Student: The target is a DUF302 domain-containing protein from Caldilineaceae: MDVASFIEETLLGLAGIPQIVDSMVNVEGPVADGFGFVDDALYLRFYFNERTGTTAFALIQSDERVWGIDCDNRRGWHLHPVDAAQRHEPSDPKTIGEIMGLIAAALEAIVSSAS

The starting binder is a nanobody, numbered sequentially along its chain: QVQLQESGGGLVQAGGSLRLSCAASGQTSSIYFMGWFRQAPGKEREFVALISWSSGSTYYADSVQGRFTISRDNAETTVYLQMNSLKPEDTAVYYCAAKALTGSGVLRLRTYWGQGTQVTVSS

The predicted pose of the binder on its target:
Amino acid sequence: MDVASFIEETLLGLAGIPQIVDSMVNVEGPVADGFGFVDDALYLRFYFNERTGTTAFALIQSDERVWGIDCDNRRGWHLHPVDAAQRHEPSDPKTIGEIMGLIAAALEAIVSSAS
Amino acid sequence: QVQLQESGGGLVQAGGSLRLSCAASGQTSSIYFMGWFRQAPGKEREFVALISWSSGSTYYADSVQGRFTISRDNAETTVYLQMNSLKPEDTAVYYCAAKALTGSGVLRLRTYWGQGTQVTVSS
């Protein structure tokens, strides 16, 4: 996957998540990094390096990671679940579309628990 | 910077068809995605369909897949939603949305919304 395809698939997925009201991507060479904003305290961070395949998505609430999924050359895919974001659970490879589904589910869980 | 005008809403019987239009004006060269969301009374706004302006690729919510078709005209400033086999559950206000680039250098997408058009499907 190259940076251009990563950006299109990610921005498309975020556009389909109603809680994400704004997004931005910075591109520097083989790297894309950016944000999907929910509100002042809750946002998604994401990163992709096409040269290494390193990929990361994290939901940040009040400056703490509350969910994440990432992949690098050493560990492969792994998950940081909502109820235990410090844990590293091995995961199967994910498409960007599958990751968007996981983000939507994590956001629902976070919003429901805050009520 | 981008203005959206919907049209084509109305009352239709179940099983019928309706075609929504959304015309974009202003800085339309900055549009990255256009599409449709809907909001039924007492429910959250939900995704219906999107089209990528660069690739022409189309994307649909599961609830409308196979019944709704999103398209754009050759002028590339208007998007359409063809709604076939309509059900009472499709009753909602339909909003046109555009995701458009803002500023220079950094790719930042801002969401622009239309005013909405009512679609009512009677049984």

Tutor: All the structures and effects we discuss are computed predictions about the interface, not measurements.

Student: The first mutant changes Thr111 to Pro in the binder's CDR3 loop, where threonine only grazes target Val21. Does binding get worse or better?

Tutor: Worse, the prediction says, and no reliable pose emerges. Proline restricts the backbone and lacks an amide hydrogen, which may not suit this stretch. The starting design remains the running best, and each mutant is built on whichever design holds that place.

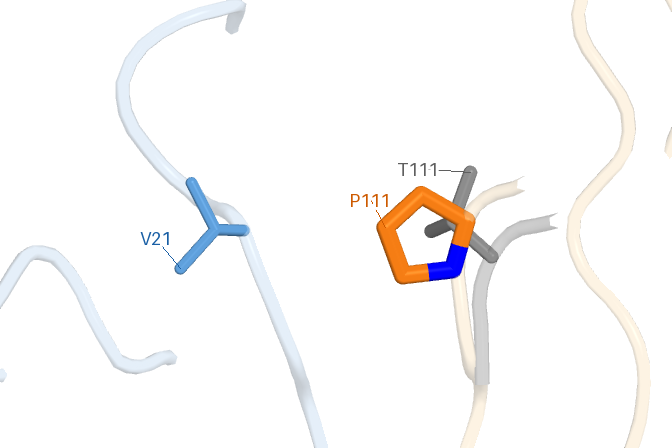
Thr111 to Pro near target Val21, with the old side chain in gray, the new one in orange and target residues in blue. Each close-up shows one of several predicted models, with close polar atoms joined by dashes; only those that persist from model to model count as bonds in the text.

Student: Binder Leu50, in CDR2, rests against target Ala15. Does Leu50 to Ser leave affinity intact?

Tutor: No, predicted affinity drops, and the binder's placement is uncertain. Small, polar serine probably cannot cover the alanine's methyl group as leucine does.

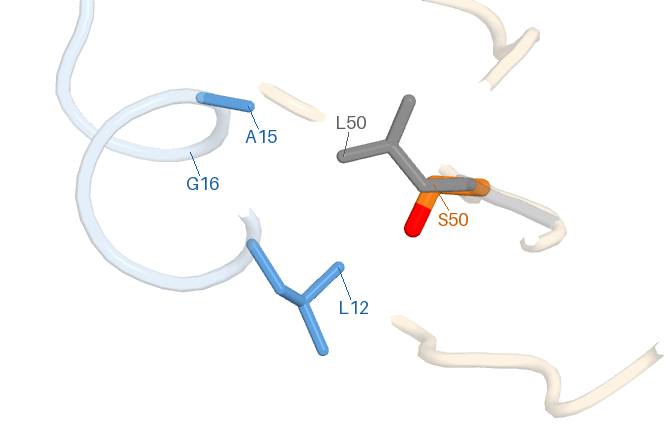
Leu50 to Ser, overlaid on the earlier pose, with target Leu12, Ala15 and Gly16.

Student: Next come Leu50 to Trp, Tyr59 to Val and Leu109 to Pro together. Leu50 touches target Ala15, and Tyr59, also in CDR2, touches target Leu12. Leu109, in CDR3, meets target Leu11 and forms a backbone hydrogen bond with target Ser23. Is the target held more firmly than by the running best?

Tutor: No, less firmly in the prediction, with no dependable pose. Proline could disrupt the backbone pairing, but the three edits cannot be judged separately.

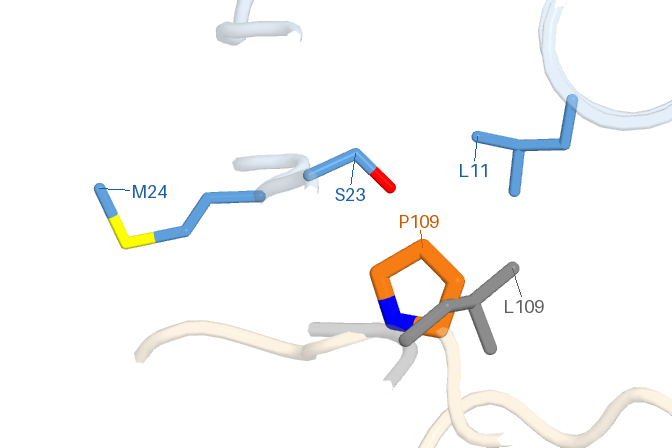
Leu109 to Pro with target Leu11, Ser23 and Met24.

Student: What about Tyr59 to Asp alone, replacing the ring that lies against target Leu12? Worse or better?

Tutor: Most likely neither, as predicted binding is about the same. Aspartate makes no lasting contact with the target, so the tyrosine's contact seems dispensable. The running best keeps Tyr59.

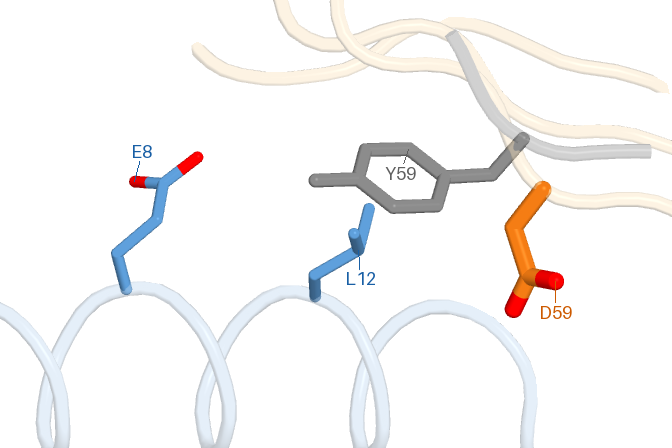
Tyr59 to Asp with target Glu8 and Leu12.

Student: Binder Val106, in CDR3, leans on target Met24. Does Val106 to Pro leave affinity intact?

Tutor: No, predicted affinity actually increases, and this becomes the running best. Proline keeps the Met24 contact, while binder Arg110 gains a salt bridge to target Asp22. The ring may steady the loop in a shape that suits the target's strand.

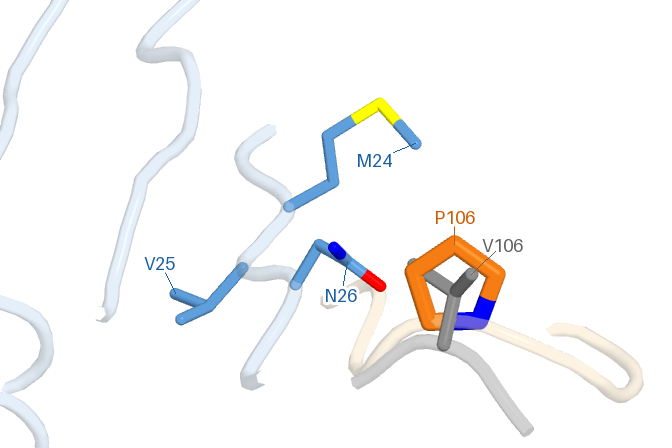
Val106 to Pro with target Met24, Val25 and Asn26.

Student: In CDR1, Phe33 sits against Leu11, Leu12 and Ala15 of a target helix. Does Phe33 to Trp hold the target more firmly?

Tutor: No, far less firmly by the prediction, and no convincing pose is found. Both residues are aromatic, so the likely problem is that the larger indole does not fit against the helix.

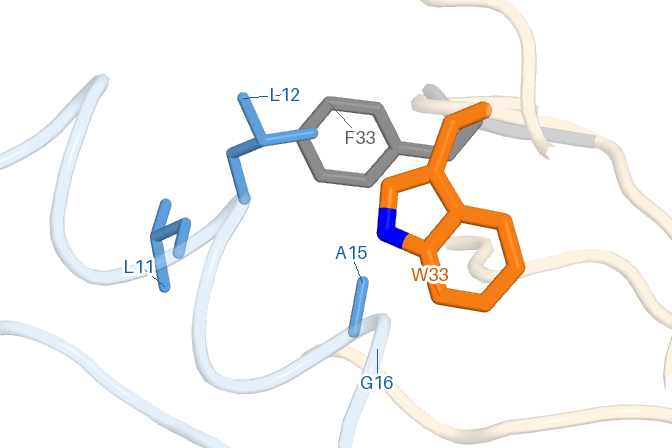
Phe33 to Trp, overlaid on the earlier pose, with target Leu11, Leu12, Ala15 and Gly16.

Student: Binder Leu109 touches target Leu11 and pairs its backbone with target Ser23. Is binding worse or better with Leu109 to Arg?

Tutor: Much worse, most likely, and the modelled complex is unreliable. Arginine would bring a charge against nonpolar Leu11, where shedding its water is probably costly.

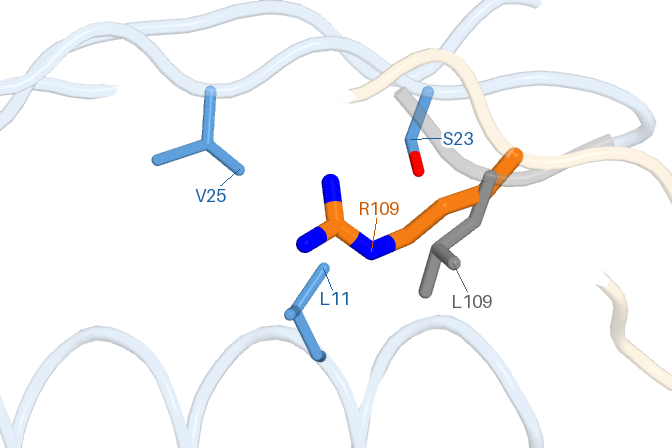
Leu109 to Arg with target Leu11, Ser23 and Val25.

Student: Binder Arg108, in CDR3, lies against target Asp22 and Met24 and forms a salt bridge with the aspartate. Does affinity survive Arg108 to Pro?

Tutor: No, predicted affinity drops sharply, with no trustworthy pose. Proline cannot make the salt bridge, and it may also distort the segment that pairs with the target's strand.

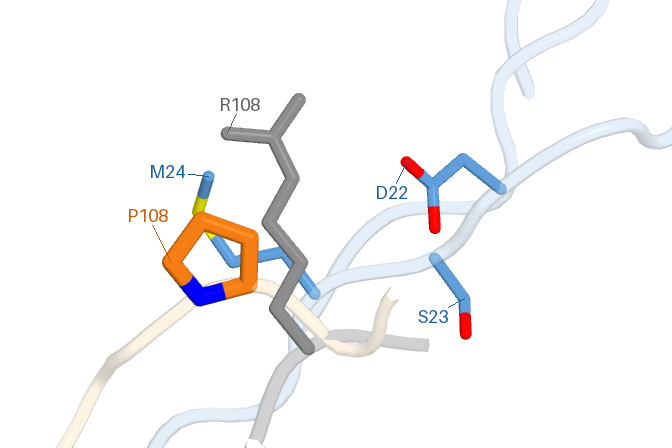
Arg108 to Pro with target Asp22, Ser23 and Met24.

Student: In the running best, Thr111 now touches target Val21 and hydrogen-bonds to its backbone through both main chain and side chain. Does Thr111 to Ala give a firmer hold?

Tutor: Yes, a far firmer one in the prediction, making this the running best. Alanine gives up the side-chain bond but keeps the backbone bond and the packing. Binder framework residues Arg45 and Trp113 now reach target Pro18, which suggests that a smaller side chain lets the surfaces settle closer.

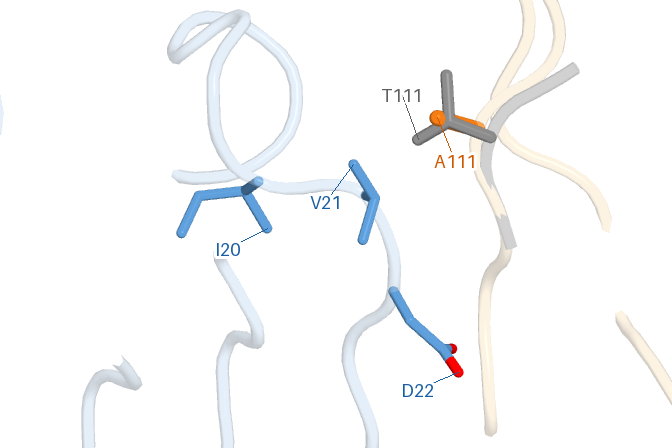
Thr111 to Ala with target Ile20, Val21 and Asp22.

Student: The next mutant combines Ser52 to Lys, Leu107 to Ile and Leu109 to Tyr. Ser52, in CDR2, hardly reaches target Glu8. Both leucines touch target Leu11, and their backbones pair with target Val25 and Ser23, respectively. Worse or better?

Tutor: Better, as modelled, and all three edits enter the running best. Lys52 forms a salt bridge with Glu8, and Ile107 adds packing against Val25 while keeping the old contacts. Tyr109 keeps its backbone pairing, lies against target Leu11, Ala15 and Ser23, and hydrogen-bonds to the backbone of Leu11 and Ala15.

Elsewhere, binder Tyr32 gains contact with Leu11. Binder Lys99 loses a hydrogen bond to the backbone of target Ile20, and binder Arg108 loses its packing on Asp22 but not the salt bridge. This mutant alone cannot tell us which edit matters.

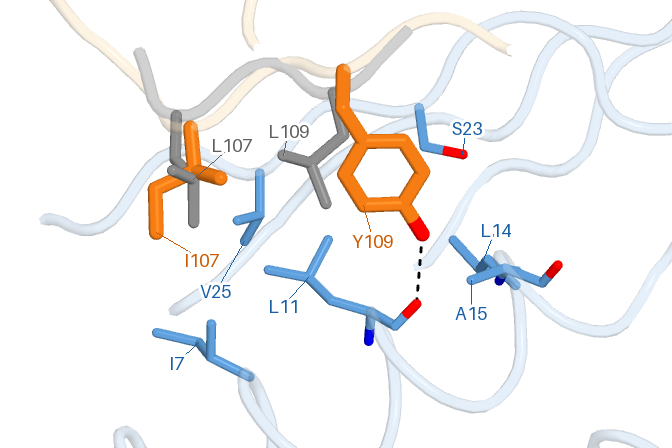
Leu109 to Tyr and Leu107 to Ile with target Ile7, Leu11, Leu14, Ala15, Ser23 and Val25.

Student: Then take Tyr109 to Leu alone, undoing the tyrosine that bridges the target's helix and strand. Is affinity intact?

Tutor: Yes, predicted affinity is about the same. Leucine keeps the Leu11 contact and the Ser23 backbone bond. The tyrosine's extra contacts go, as does Tyr32's, while those that Lys99 and Arg108 lost return. The previous gain therefore probably owes more to Lys52, Ile107 or both. Tyr109 stays in the running best.

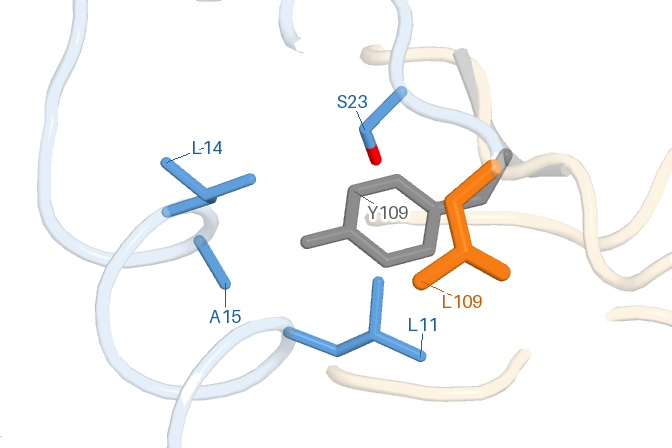
Tyr109 to Leu with target Leu11, Leu14, Ala15 and Ser23.

Student: Binder Ala111 touches target Val21 and pairs with its backbone. Does Ala111 to Lys hold the target more firmly?

Tutor: No, far less firmly, the prediction says. Lysine keeps those contacts, touches target Ala15 and hydrogen-bonds to the backbone of target Ala15, Ile17 and Ile20. Binder Lys99 also gains a bond to target Ser23. But binder Ile107 loses its contact with Leu11, and Tyr109 loses its bonds to the helix. Fitting in a long, charged side chain seems to disturb more than the new bonds repay.

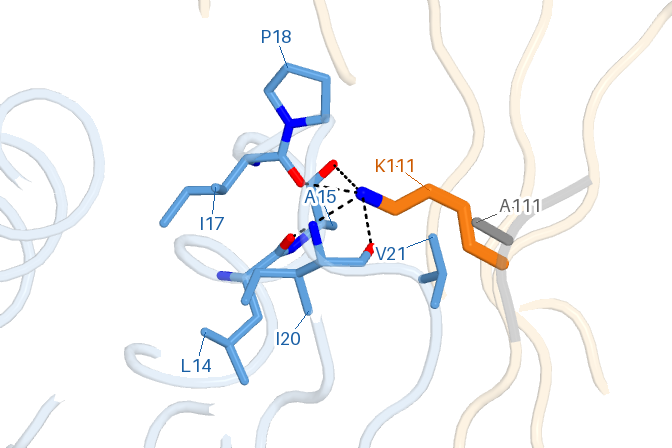
Ala111 to Lys with target Leu14, Ala15, Ile17, Pro18, Ile20 and Val21.

Student: Now consider Tyr32 to Arg, Ile107 to Arg and Ala111 to Ile. Tyr32, in CDR1, and Ile107 both touch target Leu11. Ile107 also packs and pairs with target Val25, as Ala111 does with target Val21. Worse or better?

Tutor: Much worse in the prediction, with no credible pose. Charges beside Leu11 and added bulk at binder position 111 are both plausible causes, but neither is isolated.

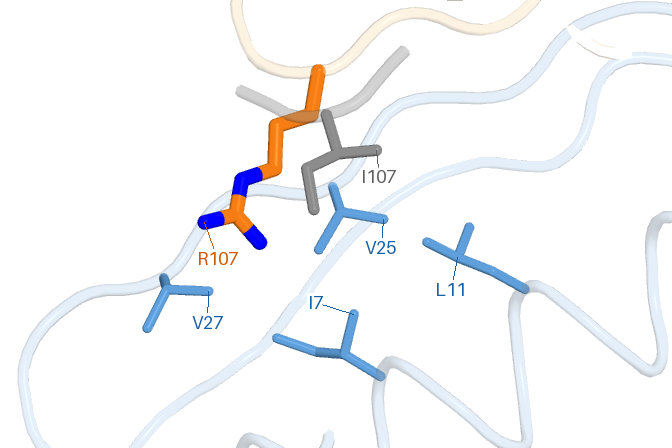
Ile107 to Arg with target Ile7, Leu11, Val25 and Val27.

Student: Binder Tyr59, Arg110 and Ala111 touch target Leu12, Asp22 and Val21, respectively. Do Tyr59 to Ile, Arg110 to Ser and Ala111 to Asn together leave affinity intact?

Tutor: No, predicted affinity falls steeply, and the pose is in doubt. Position 59 tolerated aspartate earlier, so I suspect the lost charge near Asp22 or the larger residue at 111, though the combination leaves this open.

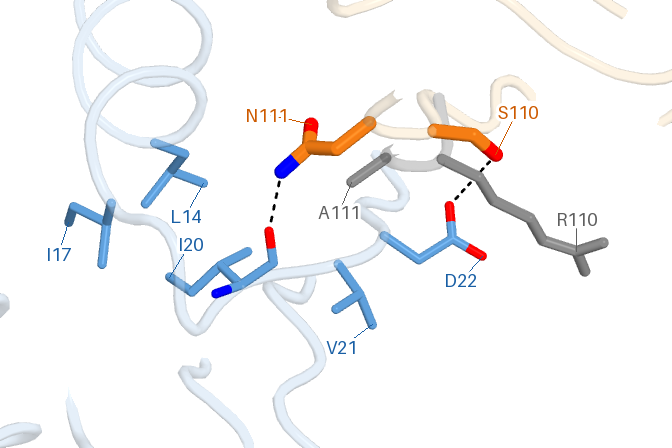
Ala111 to Asn and Arg110 to Ser with target Leu14, Ile17, Ile20, Val21 and Asp22.

Student: Binder Tyr109 contacts target Leu11, Ala15 and Ser23. Does Tyr109 to Lys give a firmer hold?

Tutor: No, the predicted hold is far weaker, with no settled placement. Leucine and tyrosine both serve here while arginine and lysine do not, suggesting that the site needs hydrophobic bulk without a positive charge.

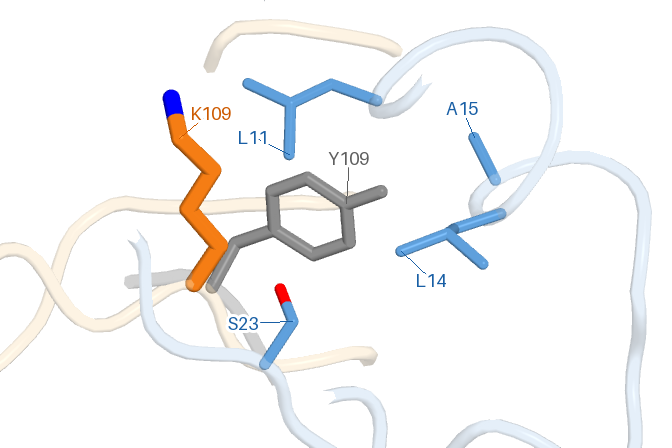
Tyr109 to Lys with target Leu11, Leu14, Ala15 and Ser23.

Student: Next are Pro106 to Val, Arg110 to Lys and Ala111 to Ile. Pro106 touches target Met24 and Asn26, Arg110 touches target Asp22, and Ala111 pairs with target Val21. Worse or better?

Tutor: Much worse, most likely, and the predicted pose is unreliable. The mutant undoes the favorable proline and puts a branched side chain back at 111. Either could hurt, and the lysine's share is unknown.

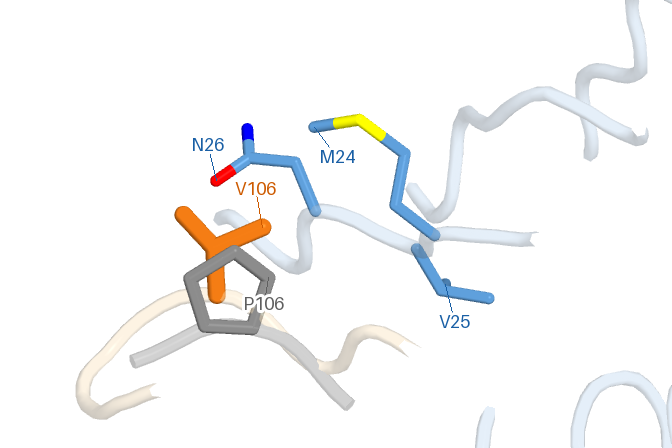
Pro106 to Val with target Met24, Val25 and Asn26.

Student: Does affinity hold up with Leu50 to Thr, Ile107 to Arg and Tyr109 to Asn? Leu50 covers target Ala15, Ile107 meets target Leu11 and Val25, and Tyr109 spans target Leu11, Ala15 and Ser23.

Tutor: No, predicted affinity drops a long way, and no clear pose emerges. All three edits put more polar residues against a largely nonpolar surface, which probably weakens the packing, though no single one can be blamed.

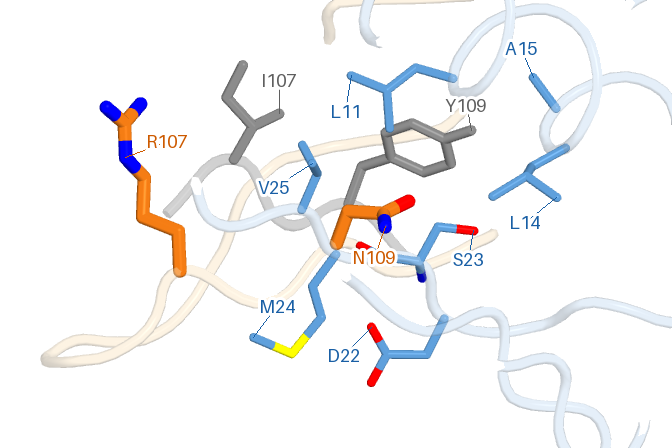
Tyr109 to Asn and Ile107 to Arg, overlaid on the earlier pose, with target Leu11, Leu14, Ala15, Asp22, Ser23, Met24 and Val25.

Student: Consider Pro106 to Arg, Ile107 to Val and Arg108 to Leu. These binder residues run along the target's strand, touching Met24 and Asn26, then Val25 and the helix's Leu11, then Asp22 and Met24. Is the target held more firmly?

Tutor: No, far less firmly as computed, and the binder has no convincing position. The proline's rigidity, some packing and the Asp22 salt bridge are presumably lost together, so their costs cannot be separated.

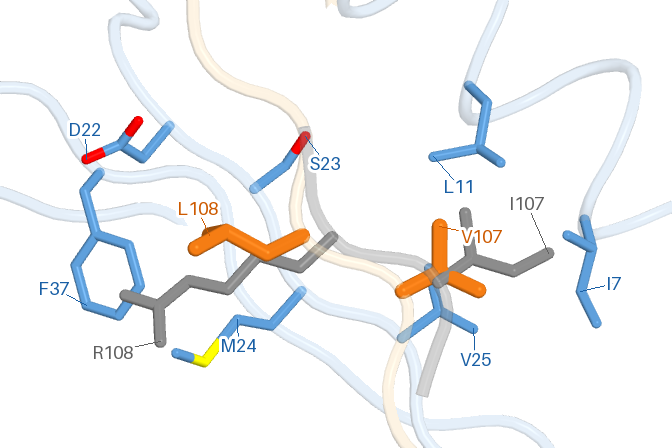
Ile107 to Val and Arg108 to Leu with target Ile7, Leu11, Asp22, Ser23, Met24, Val25 and Phe37.

Student: Binder Arg108 forms a salt bridge with target Asp22 and rests on target Met24. Is binding worse or better with Arg108 to Lys?

Tutor: Much worse, by the prediction. Lysine still touches Met24, but the salt bridge disappears. Charge alone seems insufficient, and arginine's reach and broad guanidinium group are probably what engage Asp22.

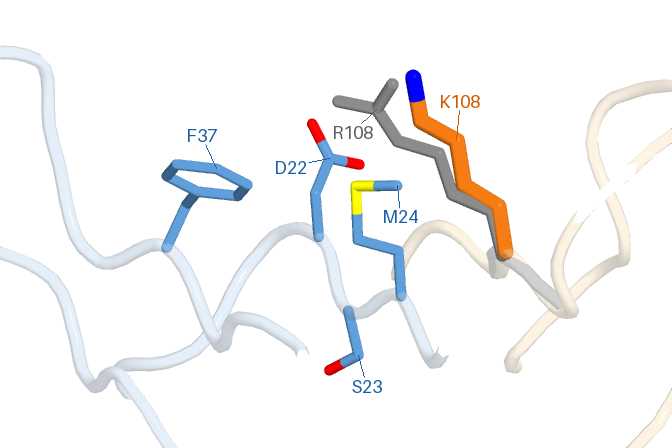
Arg108 to Lys with target Asp22, Ser23, Met24 and Phe37.

Student: Which design is best overall?

Tutor: The one carrying Ser52 to Lys, Val106 to Pro, Leu107 to Ile, Leu109 to Tyr and Thr111 to Ala. It is predicted to bind far better than the starting design, and its modelled interface is confident: QVQLQESGGGLVQAGGSLRLSCAASGQTSSIYFMGWFRQAPGKEREFVALIKWSSGSTYYADSVQGRFTISRDNAETTVYLQMNSLKPEDTAVYYCAAKALTGSGPIRYRAYWGQGTQVTVSS

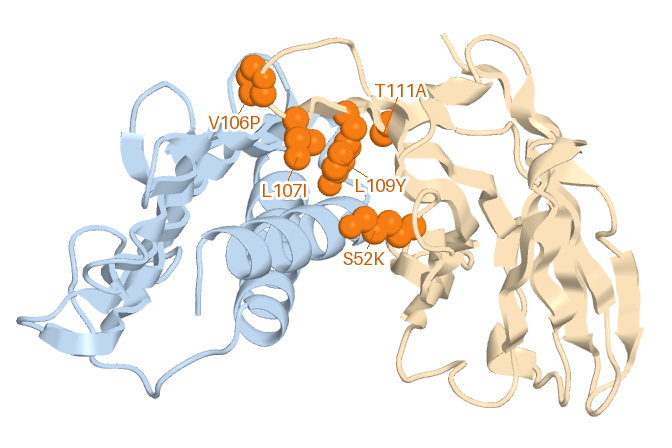
The whole final complex, with the target in pale blue, the binder in pale orange and the side chains that differ from the start as orange spheres.

Student: So what does this target want from a binder?

Tutor: The predictions favor a CDR3 that pairs with the target's strand, using the backbone of binder positions 107, 109 and 111 against target Val25, Ser23 and Val21. Along it they favor proline at 106, isoleucine or leucine at 107, arginine at 108 for target Asp22, tyrosine or leucine at 109, and a small alanine at 111.

Against the target's helix at Leu11, Leu12 and Ala15, they favor the nonpolar cover of binder Phe33 and Leu50. Binder Lys52 may help by pairing with target Glu8, though it is never tested alone, and Tyr59 appears less important. Framework residues complete the interface around target Gly16 and Pro18.

The predictions argue against proline at 108 or 111, a positive charge at 109, lysine at 108 or 111, tryptophan at 33 and serine at 50. They also warn against adding hydrogen bonds at the expense of the existing fit.